The starting design is a 65-residue minibinder, modelled against the oxygenase component of 3-HSA hydroxylase from an unclassified Psychrobacter. Every structure and outcome here is a computed prediction, with no binding measured.

Target: MNDISSAEITTLPSNAANKIYASAIMFRDETESARKIAPVVVNKLSEFALFRIGLPKSLGGWAGNPIETLKTYETLASAEASVAWIVWNNHLACTFGRFLDESSMKEVYSDPSHIYANSARPEGVAQTVDNGYMVSGQWTLVSGCQLADWFVLRCLVISEGSPTTLGPGANLKLFFYSQERCKNH

Starting design: MIDDSRNSVDFRDIDPDELEAFIDLFFDVVGERLLGRYLSEEQREEFREMKAALREEVGRLRAAR

Modelled complex:
Amino acid sequence: MNDISSAEITTLPSNAANKIYASAIMFRDETESARKIAPVVVNKLSEFALFRIGLPKSLGGWAGNPIETLKTYETLASAEASVAWIVWNNHLACTFGRFLDESSMKEVYSDPSHIYANSARPEGVAQTVDNGYMVSGQWTLVSGCQLADWFVLRCLVISEGSPTTLGPGANLKLFFYSQERCKNH
Amino acid sequence: MIDDSRNSVDFRDIDPDELEAFIDLFFDVVGERLLGRYLSEEQREEFREMKAALREEVGRLRAAR
């Protein structure tokens, strides 16, 4: 049972956001000029599990309620919009991760320092073959993806008799690829 | 590239009512009403595209039942 957030802070994700608020402001100029979040702020987001809000506590997340979610984002956004945005994107990726089988969840989410990014549209293709899928595509990733360790990529699944374009009957799948495996092709 | 990875989620395994409820909270309340004034135009476009894609998927899941 992984209850890191509860054990260390005994607090809510909104309390974690309050603890990094000053750092987000202090490094605002560096974040803006580099067009990526300052490393000090990234490390604090990882330390306080703010990249994992959407995961259950058993996976080191917060399992937060709607009120705490709103408080968290208001605090982060008021300090630095790009910080709130990357946390929001990670929240989305973690939400879909809940539907992975147990071994996949462990592989994707075992490292609490990992960061996640999403593609916005199903720009990839997963062609069904004997032992899996032939996956290809070029995905437009959301802002902030340069820090990501994993990508959640949306694909149209192509198989015998299925549609080859989006529309009625189309079959979509989300693929979780580590950065090492994926090079934005 | 051949990928037999189990690191994937089939949208057909997701309850479309649950997905729609998530969209309402995550995109409409958190995204538009709370974050909207802080987002850049690029981020707002990414947000709208993502929301639209997910709502289309809810429709596809309901049509296939």
């Amino acid at each position: 049972m992984n209850d890191i957030s509860s054990a260390e802070i005994t607090t809510l994700p909104s309390n974690a956001a309050n603890k990094i608020y000053a750092s987000a402001i202090m490094f605002r100029d560096e974040t803006e000029s580099a067009r990526k979040i300052a490393p000090v702020v990234v490390n604090k987001l990882s330390e306080f599990a703010l990249f994992r809000i959407g995961l259950p506590k058993s996976l080191g997340g917060w399992a937060g309620n709607p009120i705490e979610t709103l408080k968290t984002y208001e605090t982060l956004a008021s300090a630095e919009a790009s910080v709130a945005w990357i946390v929001w994107n990670n929240h989305l990726a973690c939400t879909f991760g809940r539907f992975l089988d147990e071994s996949s969840m462990k592989e994707v989410y075992s490292d609490p320092s990992h960061i996640y990014a999403n593609s916005a549209r199903p720009e990839g293709v997963a062609q069904t073959v004997d032992n899996g899928y032939m996956v290809s595509g070029q995905w437009t990733l959301v802002s902030g993806c340069q820090l990501a360790d994993w990508f959640v990529l949306r694909c149209l699944v192509i198989s015998e008799g299925s549609p080859t374009t989006l529309g009625p009957g189309a079959n979509l799948k989300l693929f979780f690829y580590s950065q090492e495996r994926c090079k934005n092709h | 590239m051949i990928d037999d990875s189990r690191n994937s989620v089939d949208f057909r395994d997701i309850d479309p009512d649950e997905l729609e409820a998530f969209i309402d909270l995550f995109f409409d309340v958190v995204g538009e009403r709370l974050l909207g004034r802080y987002l850049s135009e690029e981020q707002r476009e990414e947000f709208r595209e993502m929301k639209a894609a997910l709502r289309e998927e809810v429709g596809r899941l309901r049509a296939a039942r």

The binder's extended opening segment pairs its backbone with target strands, while its Val9 and Phe11 rest against a hydrophobic patch around target Leu174. Two helices follow, covering target Tyr73, Trp85, Trp88 and Leu92. Each design below alters the baseline, meaning the best design so far. Replaced residues always belong to the binder, and their contacts to the target.

Glu18 forms a salt bridge with target Arg98. Does alanine in place of Glu18 give the target a stronger predicted partner?

Result: No, an equivalent one, so the baseline stays. Alanine makes no lasting contact, suggesting the bridge adds little.

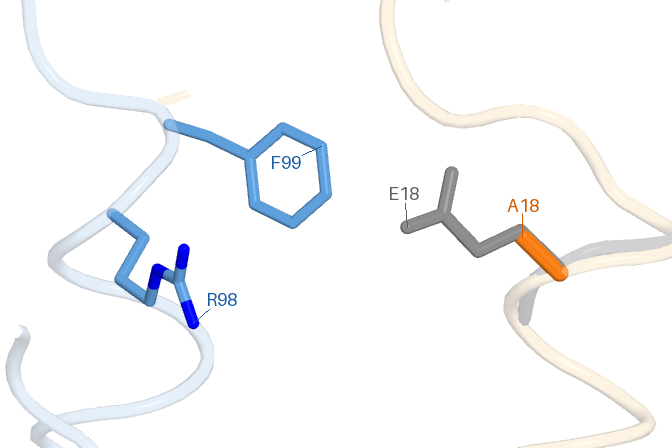
Alanine (new side chain, orange) in place of Glu18 (old, gray), with target Arg98 and Phe99 (blue). Each close-up shows one of several predicted models, with close polar atoms joined by dashes; the text follows the consensus of the predictions, so the two can differ.

Arg37 has no steady contact. With phenylalanine in place of Arg37, is the design predicted to bind less well?

Result: No, just as well, and the baseline stands. The ring finds no partner either, and binder Asp3 loses contacts without evident cost.

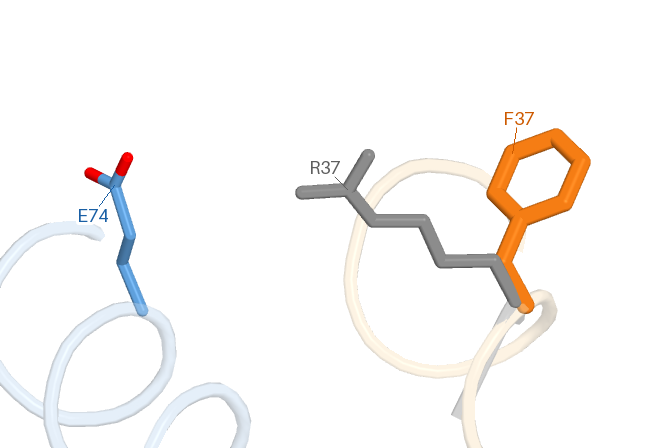
Phenylalanine in place of Arg37, with target Glu74.

Phe26 lies against target Trp88, His91 and Leu92. What is the verdict on methionine in place of Phe26?

Result: Favourable; predicted binding goes up, and this becomes the baseline. Methionine keeps the Trp88 and His91 contacts and a backbone hydrogen bond to Trp88, but leaves Leu92. A slimmer, flexible chain may fit here more easily than a rigid ring.

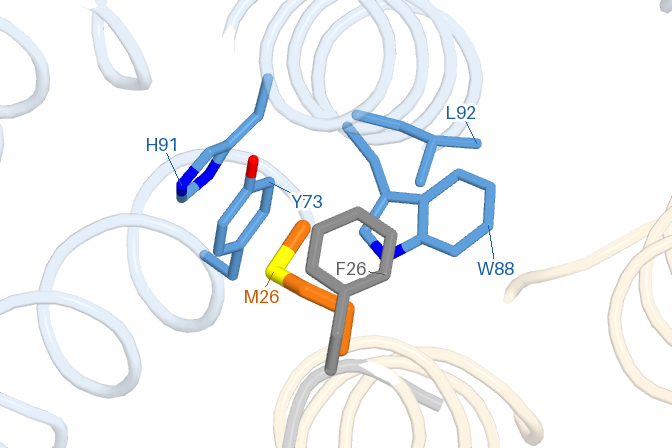
Methionine in place of Phe26, with target Trp88, His91 and Leu92.

Phe11 pairs backbones with target Leu172 and touches Leu174; Glu57 also meets Leu172. Is binding preserved with lysine in place of Phe11 and arginine in place of Glu57?

Result: No, predicted binding is reduced, and neither is kept. The binder shifts, with Lys11 hydrogen-bonding to the backbone of target Arg98 and Leu100, and Arg57 meeting Phe99. Losing a hydrophobic anchor is a plausible cause, though the two effects cannot be separated.

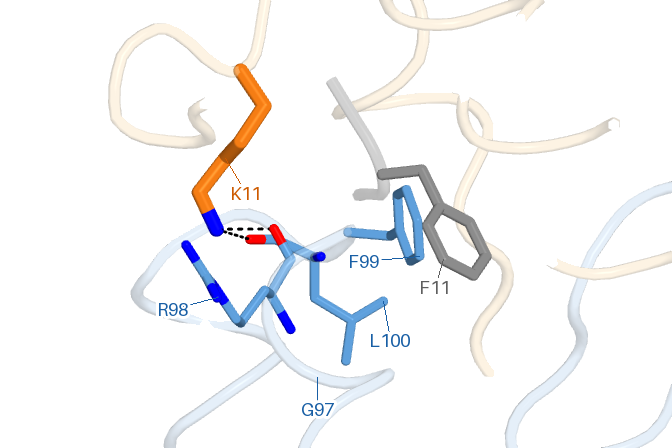
Lysine in place of Phe11, the old binder overlaid on the new pose, with target Arg98, Phe99 and Leu100.

Val30 touches target Tyr73 and Trp88. Does tyrosine in place of Val30 make a stronger partner?

Result: Yes, a stronger one by prediction, and it joins Met26 in the baseline. Tyrosine reaches target Pro66, Thr69, Leu70, Tyr73 and His91, probably filling space between helices that valine cannot span.

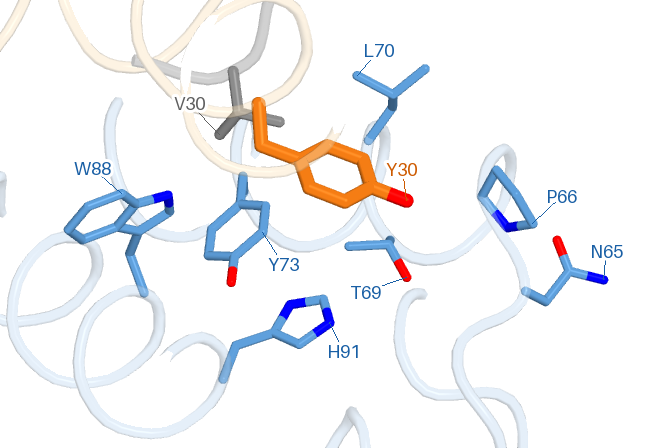
Tyrosine in place of Val30, with target Thr69, Leu70, Tyr73 and His91.

Val29 only grazes target Leu70. Does the design with isoleucine in place of Val29 bind less well?

Result: No, it is predicted to bind just as well, leaving the baseline unchanged. Isoleucine also just brushes Leu70, apparently too peripheral to matter.

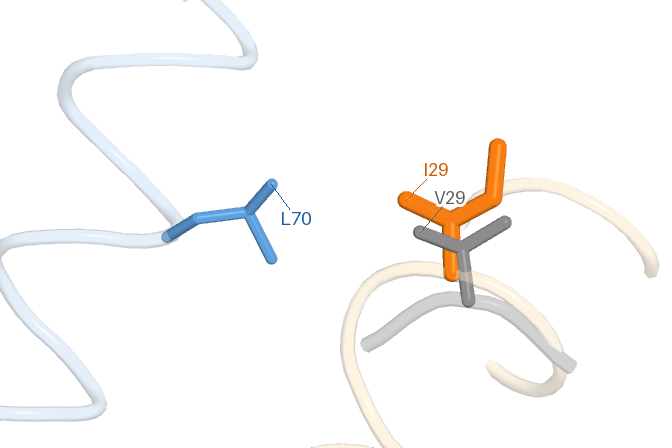
Isoleucine in place of Val29, with target Leu70.

Met1 pairs backbones with target Val135 and leans on Tyr177. How does glutamine in place of Met1 fare?

Result: Unfavourably; predicted binding goes down, so methionine stays. Glutamine loses both contacts and merely skims target Met134 and His185. Its polar tip may hold the chain end less securely.

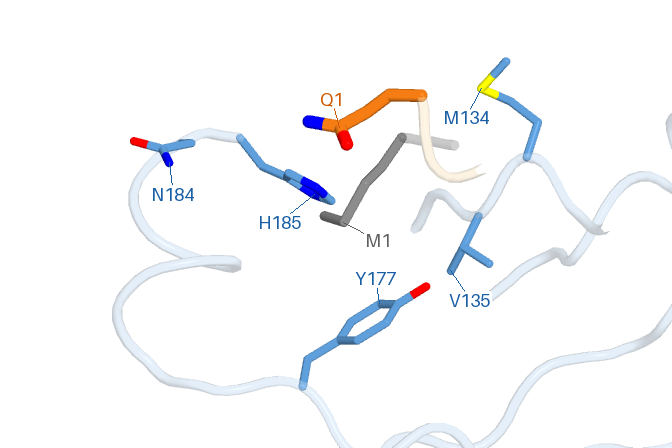
Glutamine in place of Met1, with target Met134, Val135 and Tyr177.

Near Met1 and its hold on target Val135, Asp4 lightly touches Asn131 and Arg181. Does binding survive leucine in place of Met1 and tyrosine in place of Asp4?

Result: It is reduced in the prediction, and both are dropped. Tyr4 hydrogen-bonds to the backbone of target Asn131 and meets Gly132, but Leu1 loses Val135 pairing and Tyr177 packing. This echoes glutamine and hints that methionine's shape matters, although Tyr4 may share the blame.

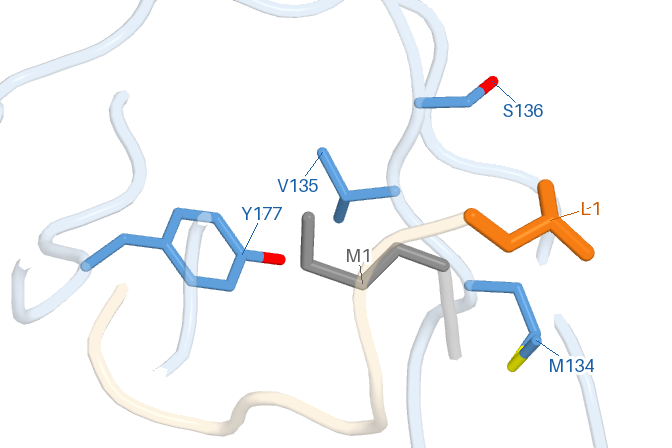
Leucine in place of Met1, with target Val135, Ser136 and Tyr177.

Ala53 scarcely reaches target Pro122. Does leucine in place of Ala53 give a stronger partner?

Result: No, a computed equivalent, so the baseline holds. Leucine settles against target Ala120 and Arg121, but the added contact brings no evident gain.

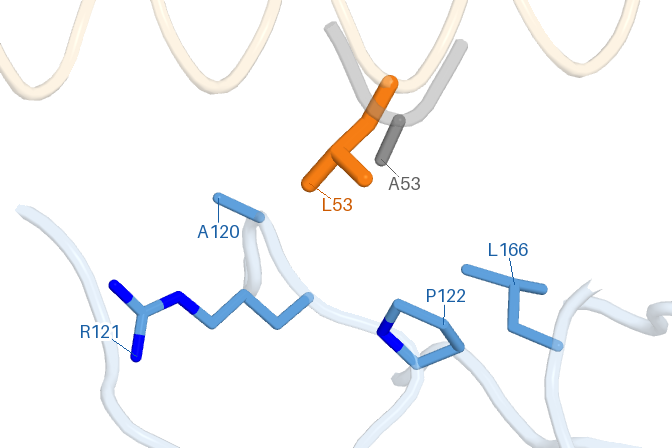
Leucine in place of Ala53, with target Ala120, Arg121 and Pro122.

Leu35 touches target Tyr73 and Trp88, while Met50 sits among Trp88, Ser119, Ala120 and Val142. Do histidine in place of Leu35 and arginine in place of Met50 weaken binding?

Result: No, predicted binding is level; neither is adopted. His35 loses steady contact, while Arg50 keeps most of the packing and hydrogen-bonds to target Asn89 and Asn118. A gain may be offsetting a loss.

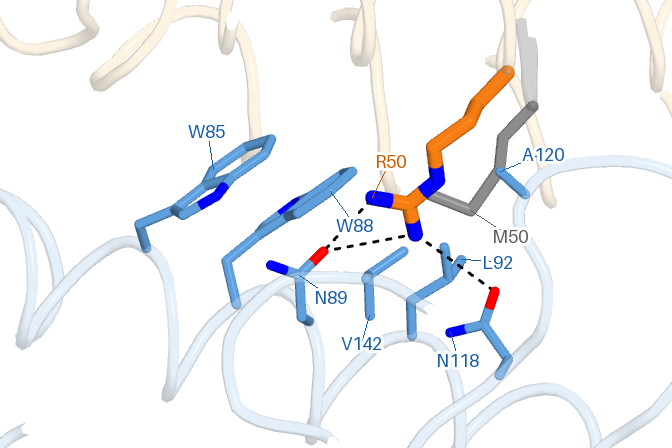
Arginine in place of Met50, with target Trp88, Asn89 and Asn118.

Asp3 pairs backbones with target Tyr133, touches Phe175 and Tyr177, and forms a salt bridge with Arg181. What verdict does phenylalanine in place of Asp3 earn?

Result: Neutral; predicted binding is flat, and aspartate stays. The ring trades those contacts for hydrophobic packing against target Val135, which may compensate.

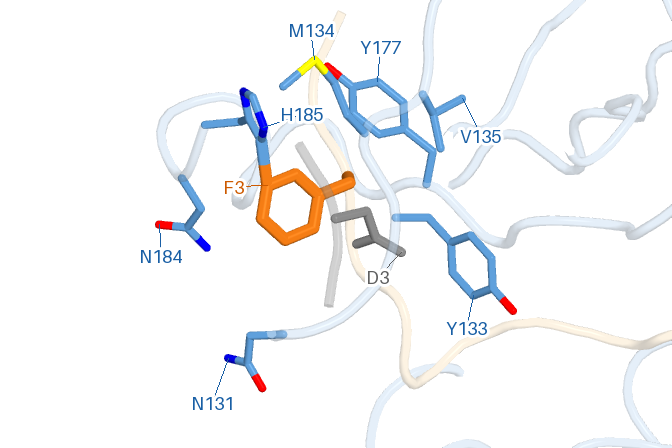
Phenylalanine in place of Asp3, with target Tyr133, Val135 and Tyr177.

Ser5 rests on target Tyr133. Is binding preserved with lysine in place of Ser5?

Result: Yes, essentially preserved in the model, with no change of baseline. Lysine also reaches target Asn131 and Gly132, loop contacts perhaps too superficial to help.

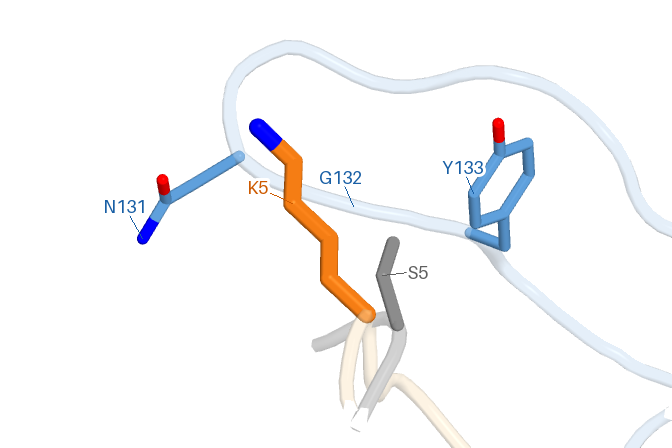
Lysine in place of Ser5, with target Asn131, Gly132 and Tyr133.

Gln43 lies against target Trp85. Does arginine in place of Gln43 make a stronger partner?

Result: No, the two are predicted to be equivalent, so glutamine remains. Arginine retains Trp85 and adds a hydrogen bond to target Ser82, which may simply replace one to water.

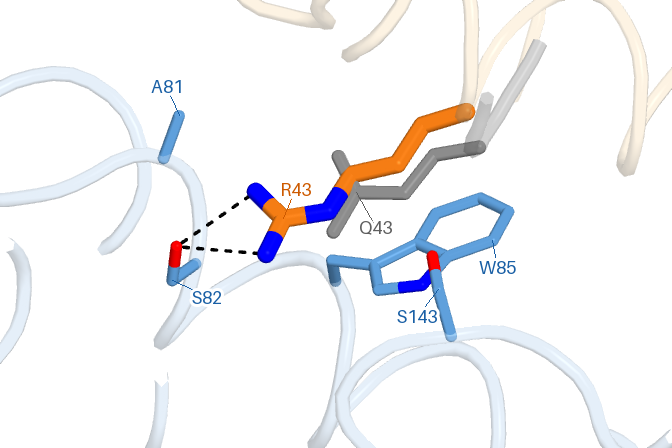
Arginine in place of Gln43, with target Ser82 and Trp85.

Val9 nestles among target Phe99, Leu100 and Leu174; Leu34 meets Leu70, Tyr73 and Glu74. Is binding poorer with isoleucine in place of Val9 and valine in place of Leu34?

Result: No, it is computed to be just as good, and the baseline stands. The larger Ile9 gains target Phe176 while the smaller Val34 loses Leu70, possibly an even exchange.

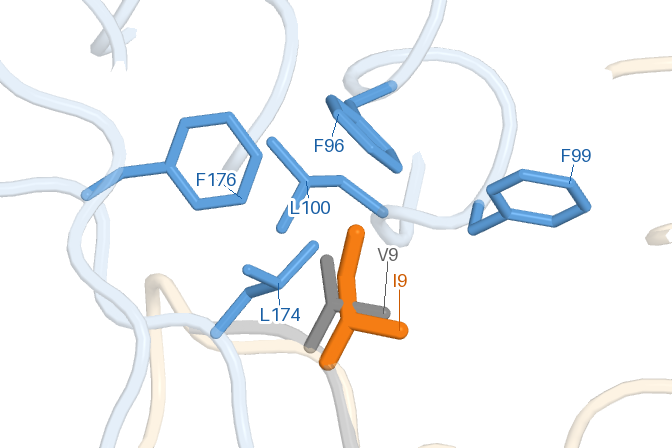
Isoleucine in place of Val9, with target Phe99, Leu174 and Phe176.

Phe22 covers target Thr95 and Phe99. What is the verdict on asparagine in place of Phe22?

Result: Neutral; predicted binding is flat, and the baseline holds. Asparagine only skims target Thr95 and Arg98, while binder Glu18 regains its salt bridge to Arg98. The ring appears dispensable.

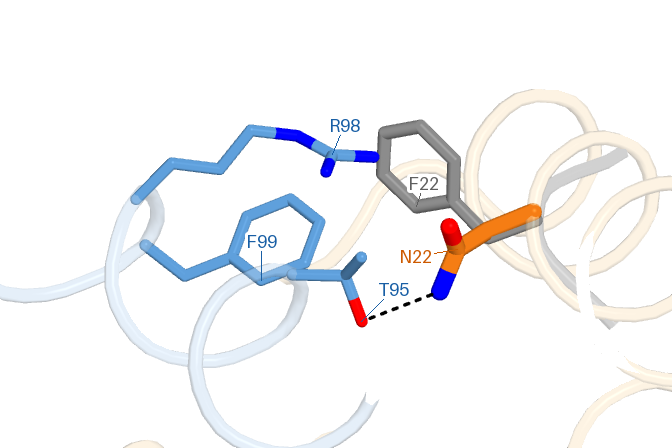
Asparagine in place of Phe22, with target Thr95, Arg98 and Phe99.

Asn7 hydrogen-bonds to target Ser104 and Glu107 and pairs backbones with Phe176; Arg60 touches Ala170. Is binding preserved with histidine in place of Asn7 and methionine in place of Arg60?

Result: Yes, predicted binding is essentially preserved; neither is carried forward. His7 keeps those partners, probably doing the same job, and adds target Trp150. Met60 moves to target Leu166 and Gly167.

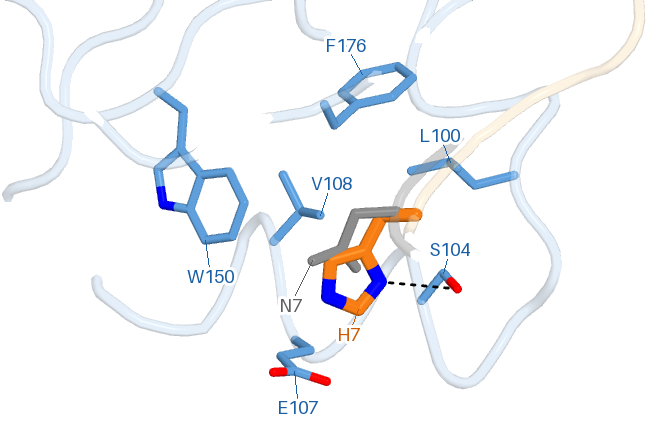
Histidine in place of Asn7, with target Ser104, Glu107 and Trp150.

Asn7 also touches target Val108, and Met26 lies against Trp88, His91 and Leu92. Does the design bind less well with tyrosine in place of Asn7 and asparagine in place of Met26?

Result: No, just as well by prediction, so the baseline stays. Tyr7 keeps bonds to target Glu107 and Phe176 and reaches Trp150. Asn26 hydrogen-bonds to target His91, perhaps making up for lost packing against Trp88.

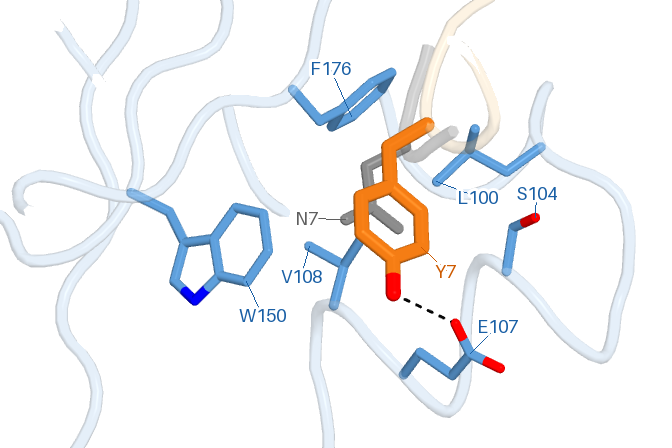
Tyrosine in place of Asn7, with target Glu107, Trp150 and Phe176.

Phe22 contacts target Thr95 and Phe99, and Phe47 contacts Trp85 and Trp88. Do isoleucine in place of Phe22 and leucine in place of Phe47 weaken binding?

Result: No, this design is predicted to bind better and becomes the baseline. Both residues keep their partners, while binder Leu19 gains target Phe96 and binder Leu54 gains target Arg154. Smaller side chains may let the helices settle more snugly, but neither replacement can be credited alone.

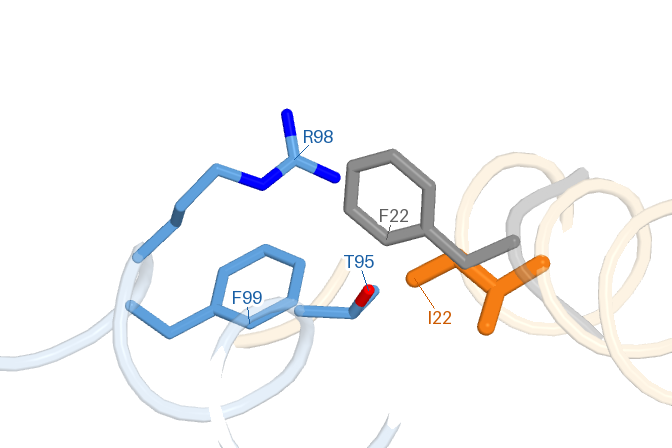
Isoleucine in place of Phe22, with target Thr95, Arg98 and Phe99.

The best design overall carries Ile22, Met26, Tyr30 and Leu47, and is predicted to bind far better than the start.

Final design: MIDDSRNSVDFRDIDPDELEAIIDLMFDVYGERLLGRYLSEEQREELREMKAALREEVGRLRAAR

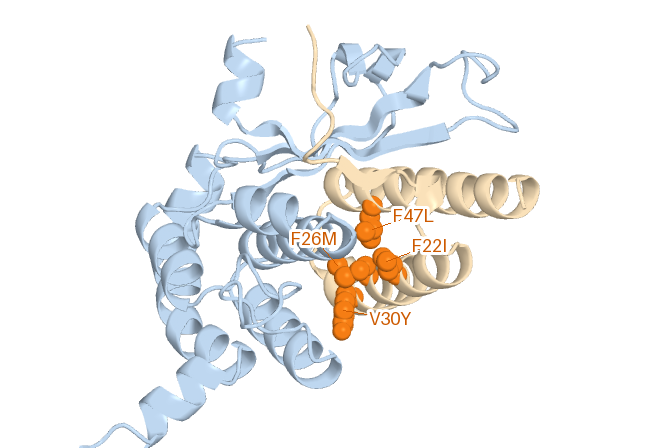
The final complex, target pale blue and binder pale orange, with side chains that differ from the start as orange spheres.

What does this target want from a binder? The predictions favour an extended segment paired with the target's strands, with methionine at binder position 1, a hydrogen-bonding residue at 7, and hydrophobic side chains at 9 and 11. On the helices, they favour tyrosine at 30, reaching target Leu70 and His91, and something slimmer than phenylalanine at 26. They also favour medium aliphatic residues at 22 and 47, taken together, against target Phe99, Trp85 and Trp88.

They argue against glutamine for Met1 and, less certainly because other replacements came along, against leucine there or lysine for Phe11. Extra contacts from binder positions 5, 43 and 53 bring no predicted gain, so fit against the target's hydrophobic helical face seems to matter more than simply touching more residues.